A threonine near the end of a helix, flanked by a glutamate and a leucine, marks a patch of the phosphohistidine phosphatase SixA where polar and nonpolar surfaces meet. This patch was the target of a 68-residue minibinder. Every effect on binding described here rests on computed structures and a computed interface score, with nothing measured experimentally.

Target sequence: MKLWVLRHGEAEPHGSKPHDSERELTANGREEVLRAAANLVGQPLTAIYASPYMRAQQTAQLVRETLGFEPEIRIVEWLTPDTDPDKVAEQLVSVSEALLVSHNPLVGNLLSYLQHGAGYPPERVSTAGLAELKGDELLVGSMTLDSIKHP

Starting binder: QHIPSAAEEEQLIAELVALMREILAKEDDPKHAKKVKKLFKKARKARKKLTIAAKARGEYGSASALNV

Predicted starting complex, target first:
């Protein structure tokens, strides 16, 4: 079983919008996402989940368009930057072959948590960095990180 | 069935990225609506070929694609 985790592309600077959740992808951020999305073509993806933050939704939409992925993006509250990785792992019980579009610090912490459990440093993930995890199940401390591809 | 080589797959990826880049640059301009539609059709063709390559990798790795 595979899980993909994508950090949103480069976004506008902090303070450019009234609320941080409203910051949008830059032109470079959109380019980064196109390069990342190409690595998902032909993979057995069944669902795309995204943080409700605008930059994550925009990232997910660009991936969806690049893949020609028909199902609607699932906007979920458990992919926001400050979400505890344990909360995400609880949600993954009902998930299979999916893409998660999120933010640091959650992305780095989640990748580490799924591989090793608690107490390990976060993985380093650039904007539009795409991680691929494998395991028999999507279980804490049991998954293998096959790659992180940076745009 | 033709299975793209590694070199052909790399070229298809570059083609898809270039097509999507042009779509992004033009998608909000109604002056380019017909061009954007043609670009999406080309992108769909590139994706179909890349999917053949990805399924072939899964077939060799899984030995389970007897119905493909």
């Amino acid at each position: 079983m595979k899980l993909w985790v994508l950090r949103h592309g480069e976004a506008e600077p902090h303070g450019s919008k009234p609320h941080d959740s409203e910051r949008e992808l830059t032109a470079n951020g959109r380019e980064e996402v196109l390069r990342a999305a190409a690595n998902l073509v032909g993979q057995p993806l069944t669902a795309i989940y995204a943080s409700p933050y605008m930059r994550a939704q925009q990232t997910a939409q660009l991936v969806r368009e690049t893949l020609g992925f028909e199902p609607e993006i699932r906007i979920v509250e458990w992919l926001t930057p400050d979400t505890d990785p344990d909360k995400v792992a609880e949600q993954l019980v009902s998930v299979s072959e999916a893409l998660l579009v999120s933010h640091n610090p959650l992305v780095g912490n989640l990748l580490s948590y799924l591989q090793h459990g608690a107490g390990y440093p976060p993985e380093r993930v650039s904007t539009a960095g795409l991680a691929e995890l494998k395991g028999d199940e999507l279980l804490v401390g049991s998954m293998t990180l096959d790659s992180i591809k940076h745009p | 069935q033709h299975i793209p080589s590694a070199a052909e797959e790399e070229q298809l990826i570059a083609e898809l990225v270039a097509l999507m880049r042009e779509i992004l640059a033009k998608e909000d301009d109604p002056k380019h609506a017909k061009k954007v539609k043609k670009l999406f059709k080309k992108a769909r063709k590139a994706r179909k070929k890349l999917t053949i390559a990805a399924k072939a990798r899964g077939e060799y790795g899984s030995a389970s694609a007897l119905n493909v």

That threonine, the target's Thr66, lay against Leu16 and Met20 of the binder's first helix, while the second helix rested on the target's Val41, Gly42 and Leu67. Each candidate was made from the current lead, initially the starting binder, and compared with it.

## Candidate 1: R47Y and L50V

Mutating the second helix with R47Y and L50V made the modelled interaction much weaker. Arg47 had rested against the target's Leu67 and Leu50 against its Val41, but the candidate could not be placed reliably. A rigid ring may fit poorly where arginine could bend, or valine may be too short.

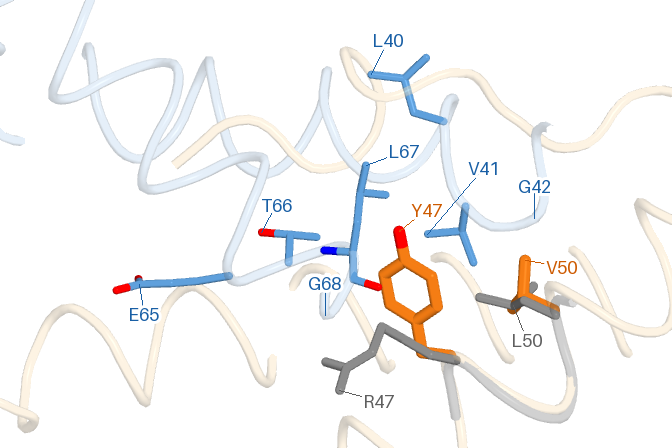
R47Y and L50V are overlaid on the lead's pose, with old side chains gray, new ones orange and target residues, including Val41 and Leu67, blue. Here and below, any dashes link polar atoms that lie close in one sampled model; only those that persist from model to model count as bonds in the text.

## Candidate 2: E27D and L50F

The pair E27D and L50F was far inferior by the score, and its binding position was uncertain. Glu27, in the loop after the binder's first helix, had sat near the target's Glu65, and aspartate preserved that negative charge. Phenylalanine added bulk where Leu50 had met the target's Val41, possibly crowding it.

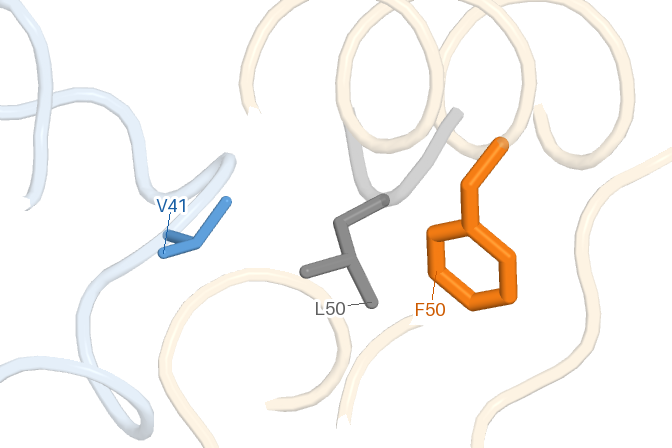
L50F is superimposed on the lead's pose beside the target's Val41.

## Candidate 3: L16H and V17I

With L16H and V17I in the first helix, predicted affinity was much lower. Leu16 had touched the target's Thr66 and Val17 its Arg35, and no dependable arrangement emerged without them. Either histidine's polar ring or isoleucine's extra carbon could have disturbed the fit.

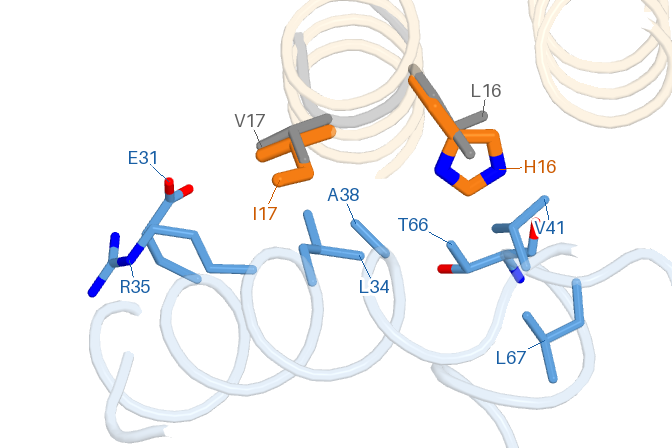
L16H and V17I are laid over the lead's pose near the target's Arg35 and Thr66.

## Candidate 4: L16F

Carrying L16F alone, the binder was predicted to bind far more weakly. Leucine's contact with the target's Thr66 gave way to an uncertain placement. Since phenylalanine is also hydrophobic, size and shape probably matter at this position.

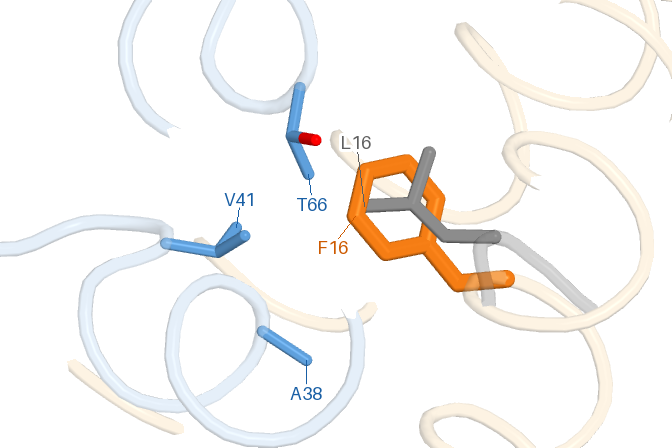
L16F is shown with the target's Ala38, Val41 and Thr66.

## Candidate 5: L16Q and V17Y

Combining L16Q with V17Y gave a greatly inferior score and no trustworthy complex. Glutamine put an amide where leucine had met the target's Thr66, and tyrosine put a large ring where valine had met its Arg35. Buried polarity and crowding are both plausible causes.

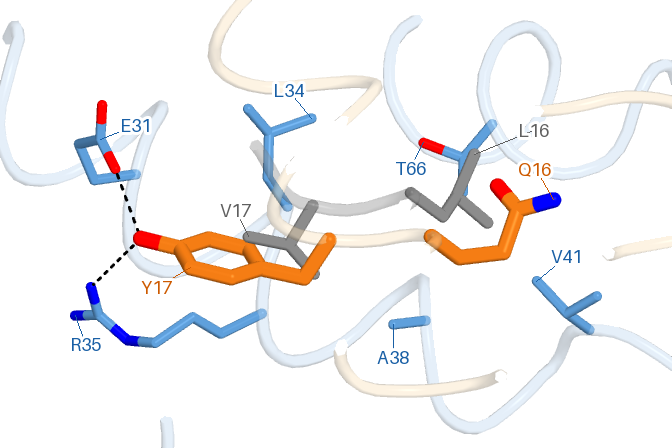
L16Q and V17Y appear beside the target's Leu34, Arg35 and Thr66.

## Candidate 6: I13F and E27Q

With I13F and E27Q, the modelled interaction got stronger, and this candidate became the current lead. In the first helix, Ile13 had only grazed the target's Ala38, whereas Phe13 lay against both Ala38 and Asn39. Gln27 made little contact with the target's Glu65 but removed the like charge beside it. Broader packing, reduced repulsion or both may have helped. The binder's Arg21 lost its packing against the target's Glu31, though their salt bridge remained.

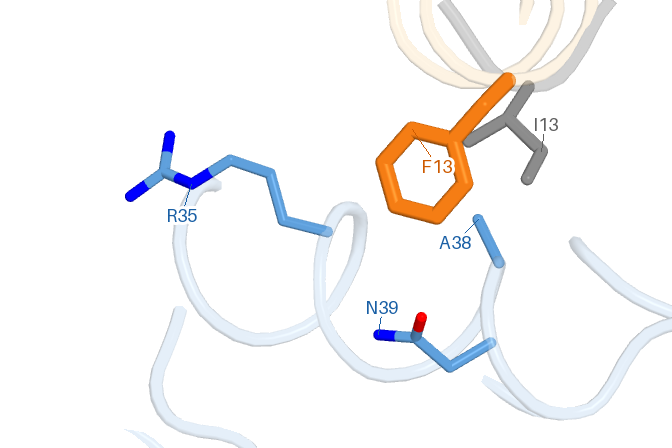
I13F is shown with the target's Arg35, Ala38 and Asn39.

## Candidate 7: M20E and R21E

Two first-helix mutations, M20E and R21E, lowered predicted affinity sharply and left the binding position unresolved. Met20 had nestled among the target's Leu34, Glu65 and Thr66, while Arg21 had paired with its Glu31. Each new glutamate would face an acidic neighbor there, so repulsion is a likely explanation.

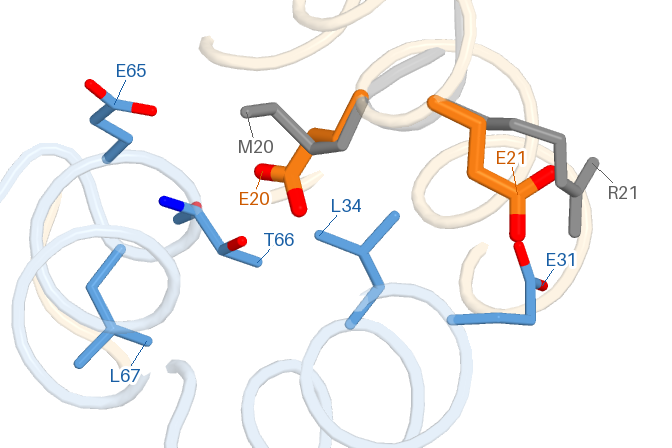
M20E and R21E are overlaid on the lead's pose near the target's Glu31, Leu34 and Glu65.

## Candidate 8: V17Y

On its own, V17Y was far inferior by the score. In the current lead, Val17 fitted against the target's Leu34 and Arg35, but the tyrosine version could not be positioned with confidence. The space between the helices seems to suit a compact side chain.

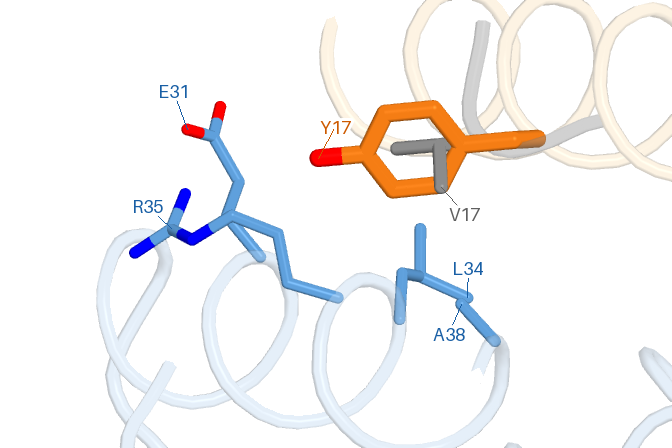
V17Y appears among the target's Glu31, Leu34, Arg35 and Ala38.

## Candidate 9: Q27I

The loop mutation Q27I made the modelled interaction much weaker, with no reliable placement. Gln27 had merely brushed the target's Glu65, so the contacts do not explain so large an effect. A branched, nonpolar residue may be ill suited to this loop.

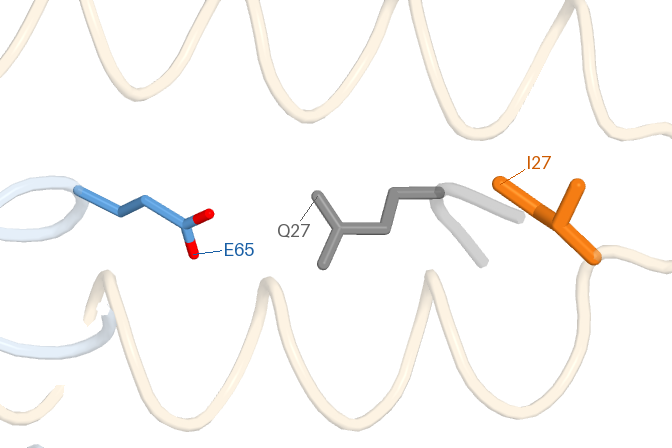
Q27I is superimposed on the lead's pose beside the target's Glu65.

## Candidate 10: F13I and T51V

Predicted affinity was far lower after F13I and T51V. The restored Ile13 still met the target's Ala38 but no longer reached Asn39. On the second helix, Thr51 had sat against the target's Gly42, whereas valine only skimmed Val41 and Gly42. Both helices lost some packing, and either loss could have mattered.

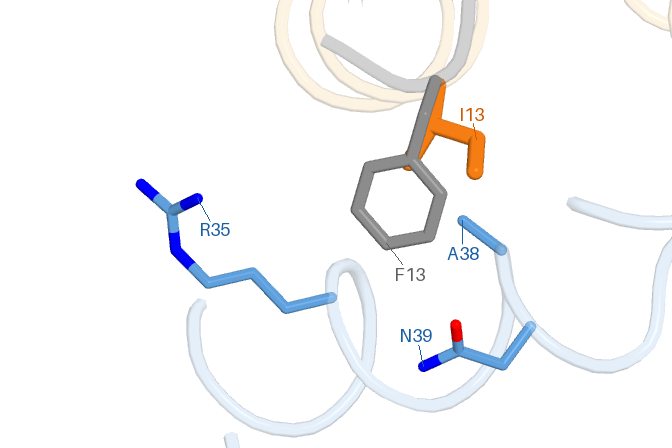
F13I is shown beside the target's Arg35, Ala38 and Asn39.

## Candidate 11: A46V

The A46V candidate was predicted to bind more tightly and became the current lead. Neither alanine nor valine at this second-helix position made a persistent contact with SixA, so the contacts offer no explanation. Valine might have improved packing within the binder itself.

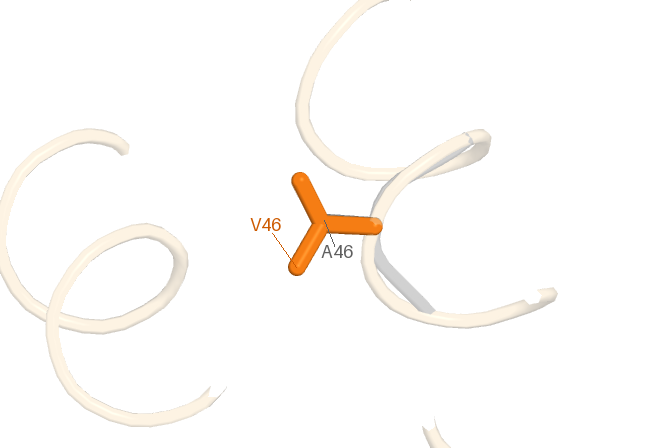
A46V is shown with no target residue near enough to be drawn.

## Candidate 12: L50F

Introduced singly, L50F produced a far inferior score. Leu50 had leaned on the target's Val41, and with phenylalanine no convincing complex formed in the model. This stretch of target loop may accommodate leucine more easily than a broad, rigid ring.

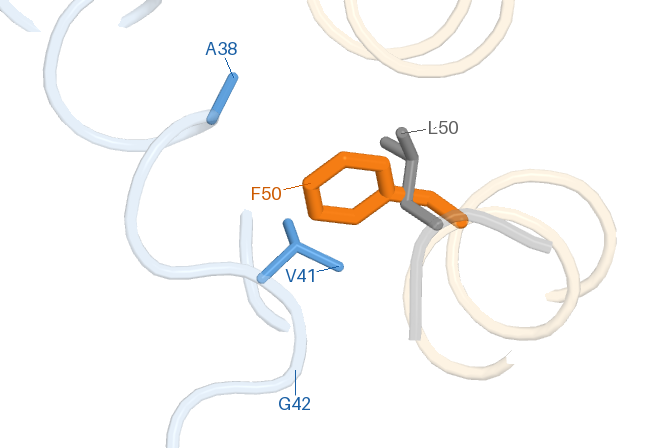
L50F is laid over the lead's pose near the target's Ala38, Val41 and Gly42.

## Candidate 13: V17E and M20L

Together, V17E and M20L greatly weakened the modelled interaction and left its geometry in doubt. Glutamate introduced a charge where Val17 had touched the target's Leu34 and Arg35, and any attraction to that arginine was apparently insufficient. Branched leucine may also have been unable to follow Met20's path among the target's Leu34, Glu65 and Thr66.

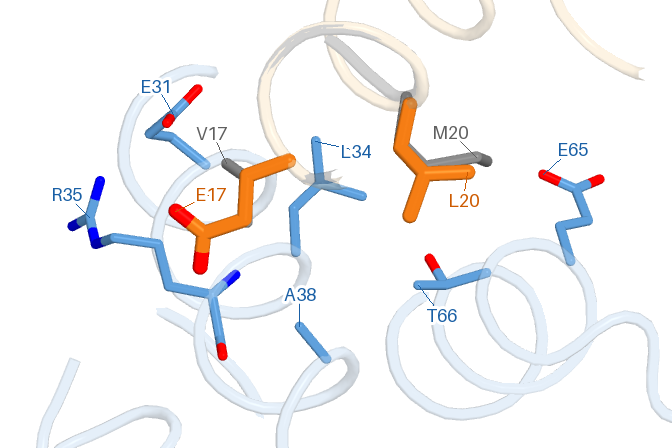
V17E and M20L are overlaid on the lead's pose by the target's Leu34, Arg35 and Thr66.

## Candidate 14: L16G and L50A

The candidate with L16G and L50A was predicted to bind much more weakly and had no well-defined position. Leu16 had contacted the target's Ala38 and Thr66, and Leu50 its Val41. Trimming both removed hydrophobic surface, and glycine may also have loosened the first helix.

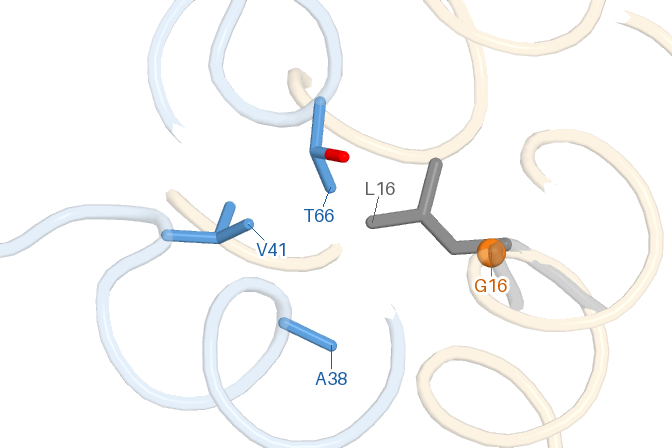
L16G appears with the target's Ala38, Val41 and Thr66.

## Candidate 15: F13K and Q27R

With F13K and Q27R, predicted affinity was higher, and both mutations were carried into the current lead. Phe13 had lain against the target's Ala38 and Asn39; lysine kept the Ala38 contact and hydrogen-bonded to Asn39. Arg27 formed a salt bridge with the target's Glu65, which glutamine had scarcely reached. These polar contacts together seem to have outweighed Lys13's nearness to the target's Lys149 and the loss of packing between the binder's Leu16 and the target's Ala38.

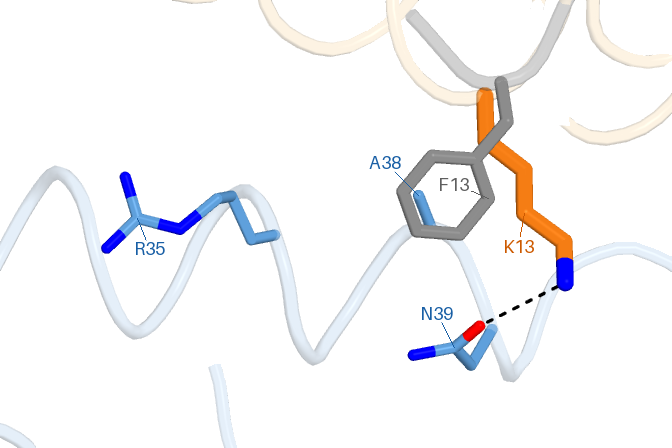
F13K is shown with the target's Arg35, Ala38 and Asn39.

## Candidate 16: L66Y

L66Y left the score essentially unchanged, and the current lead stayed. In the binder's terminal loop, neither leucine nor tyrosine held a lasting contact with SixA, which probably explains the indifference.

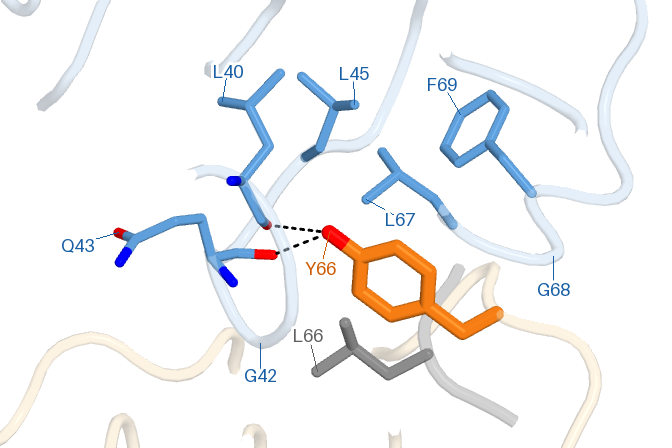
L66Y appears with the target's Leu40, Gln43, Leu45 and Phe69.

## Candidate 17: K13S and M20H

The combination of K13S and M20H was inferior by the score. The short Ser13 only grazed the target's Ala38 and lacked lysine's hydrogen bond to Asn39. His20 kept methionine's contacts with the target's Leu34 and Thr66 but lost Glu65. Reduced reach at either position could account for the result.

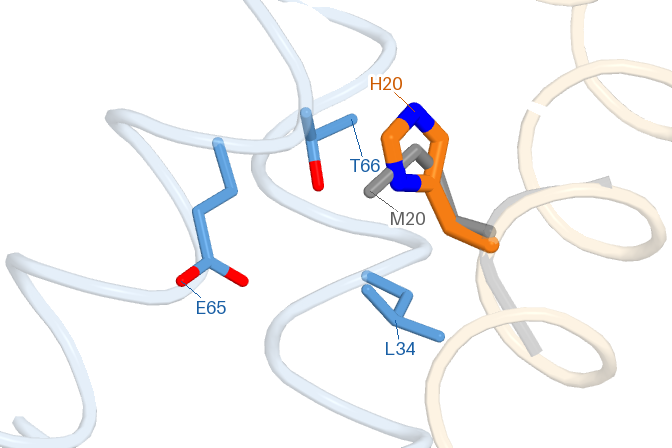
M20H is shown among the target's Leu34, Glu65 and Thr66.

## Candidate 18: K13I and R21E

After K13I and R21E, the modelled interaction was far weaker. Ile13 retained packing against the target's Ala38 but could not hydrogen-bond to Asn39. Glu21 touched the target's Leu34, yet replaced arginine's salt bridge to Glu31 with a like-charge pairing. That reversal probably contributed, although it was not tested alone.

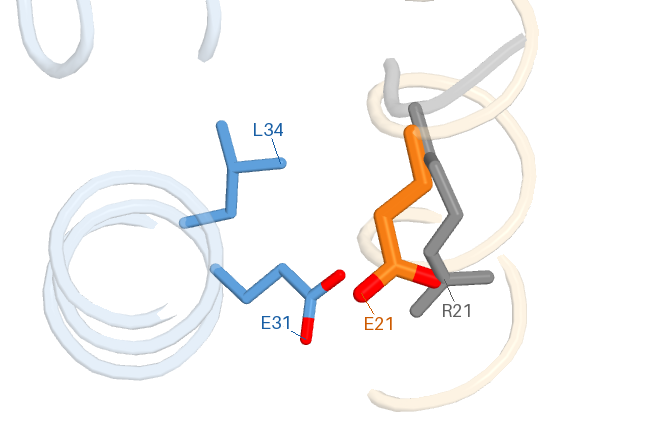
R21E appears beside the target's Glu31 and Leu34.

## Candidate 19: M20Q and E59Y

M20Q with E59Y lowered predicted affinity. Like histidine, Gln20 met the target's Leu34 and Thr66 but lacked methionine's contact with Glu65. In the binder's terminal loop, Tyr59 rested against the target's Gln43, to which Glu59 had hydrogen-bonded. Either the more polar residue 20 or the missing hydrogen bond may have been responsible.

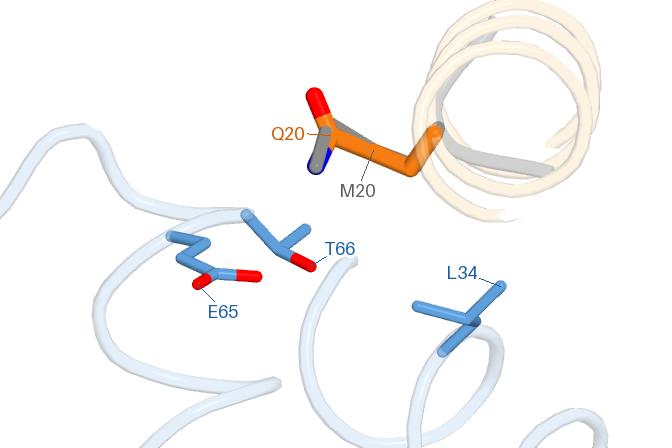
M20Q is shown with the target's Leu34, Glu65 and Thr66.

## The final design and what SixA favors

Candidate 15 was the best overall. It differed from the start by I13K, E27R and A46V, and was predicted to bind far more tightly.

Final binder: QHIPSAAEEEQLKAELVALMREILAKRDDPKHAKKVKKLFKKARKVRKKLTIAAKARGEYGSASALNV

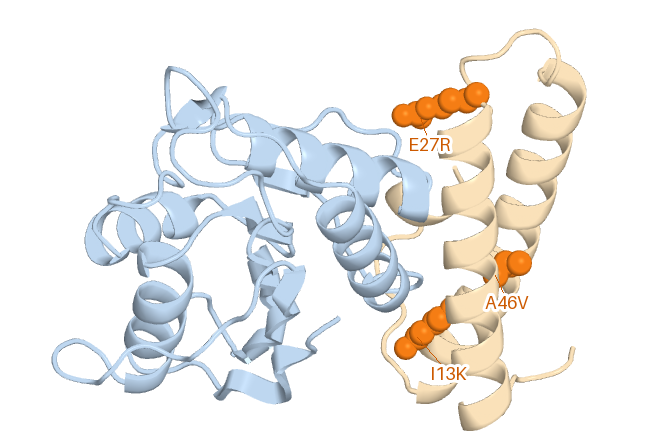
The whole final complex shows SixA in pale blue and the binder in pale orange, with the side chains changed by I13K, E27R and A46V as orange spheres.

The predictions favored a closely fitted, nonaromatic hydrophobic center. On the binder's first helix, Leu16, Val17, Met20 and Leu24 covered the target's Leu34, Arg35, Leu62, Glu65 and Thr66. On the second, Leu50 met the target's Val41, Thr51 and Ala54 met its Gly42, and Arg47 hydrogen-bonded to its backbone at Thr66 and Leu67. Valine was preferred to alanine at binder position 46, apparently indirectly.

Around that center, the predictions favored long polar side chains: Arg21 and Arg27 opposite the target's Glu31 and Glu65, and Lys13 and Glu59 hydrogen-bonded to its Asn39 and Gln43. Support for these came from paired mutations, so their individual contributions remain uncertain.

The clearest things to avoid, by the score, were aromatic rings at binder positions 16, 17 and 50 and isoleucine at 27. Paired mutations also argued against shortening the central leucines, replacing Met20, or placing acidic residues opposite the target's glutamates.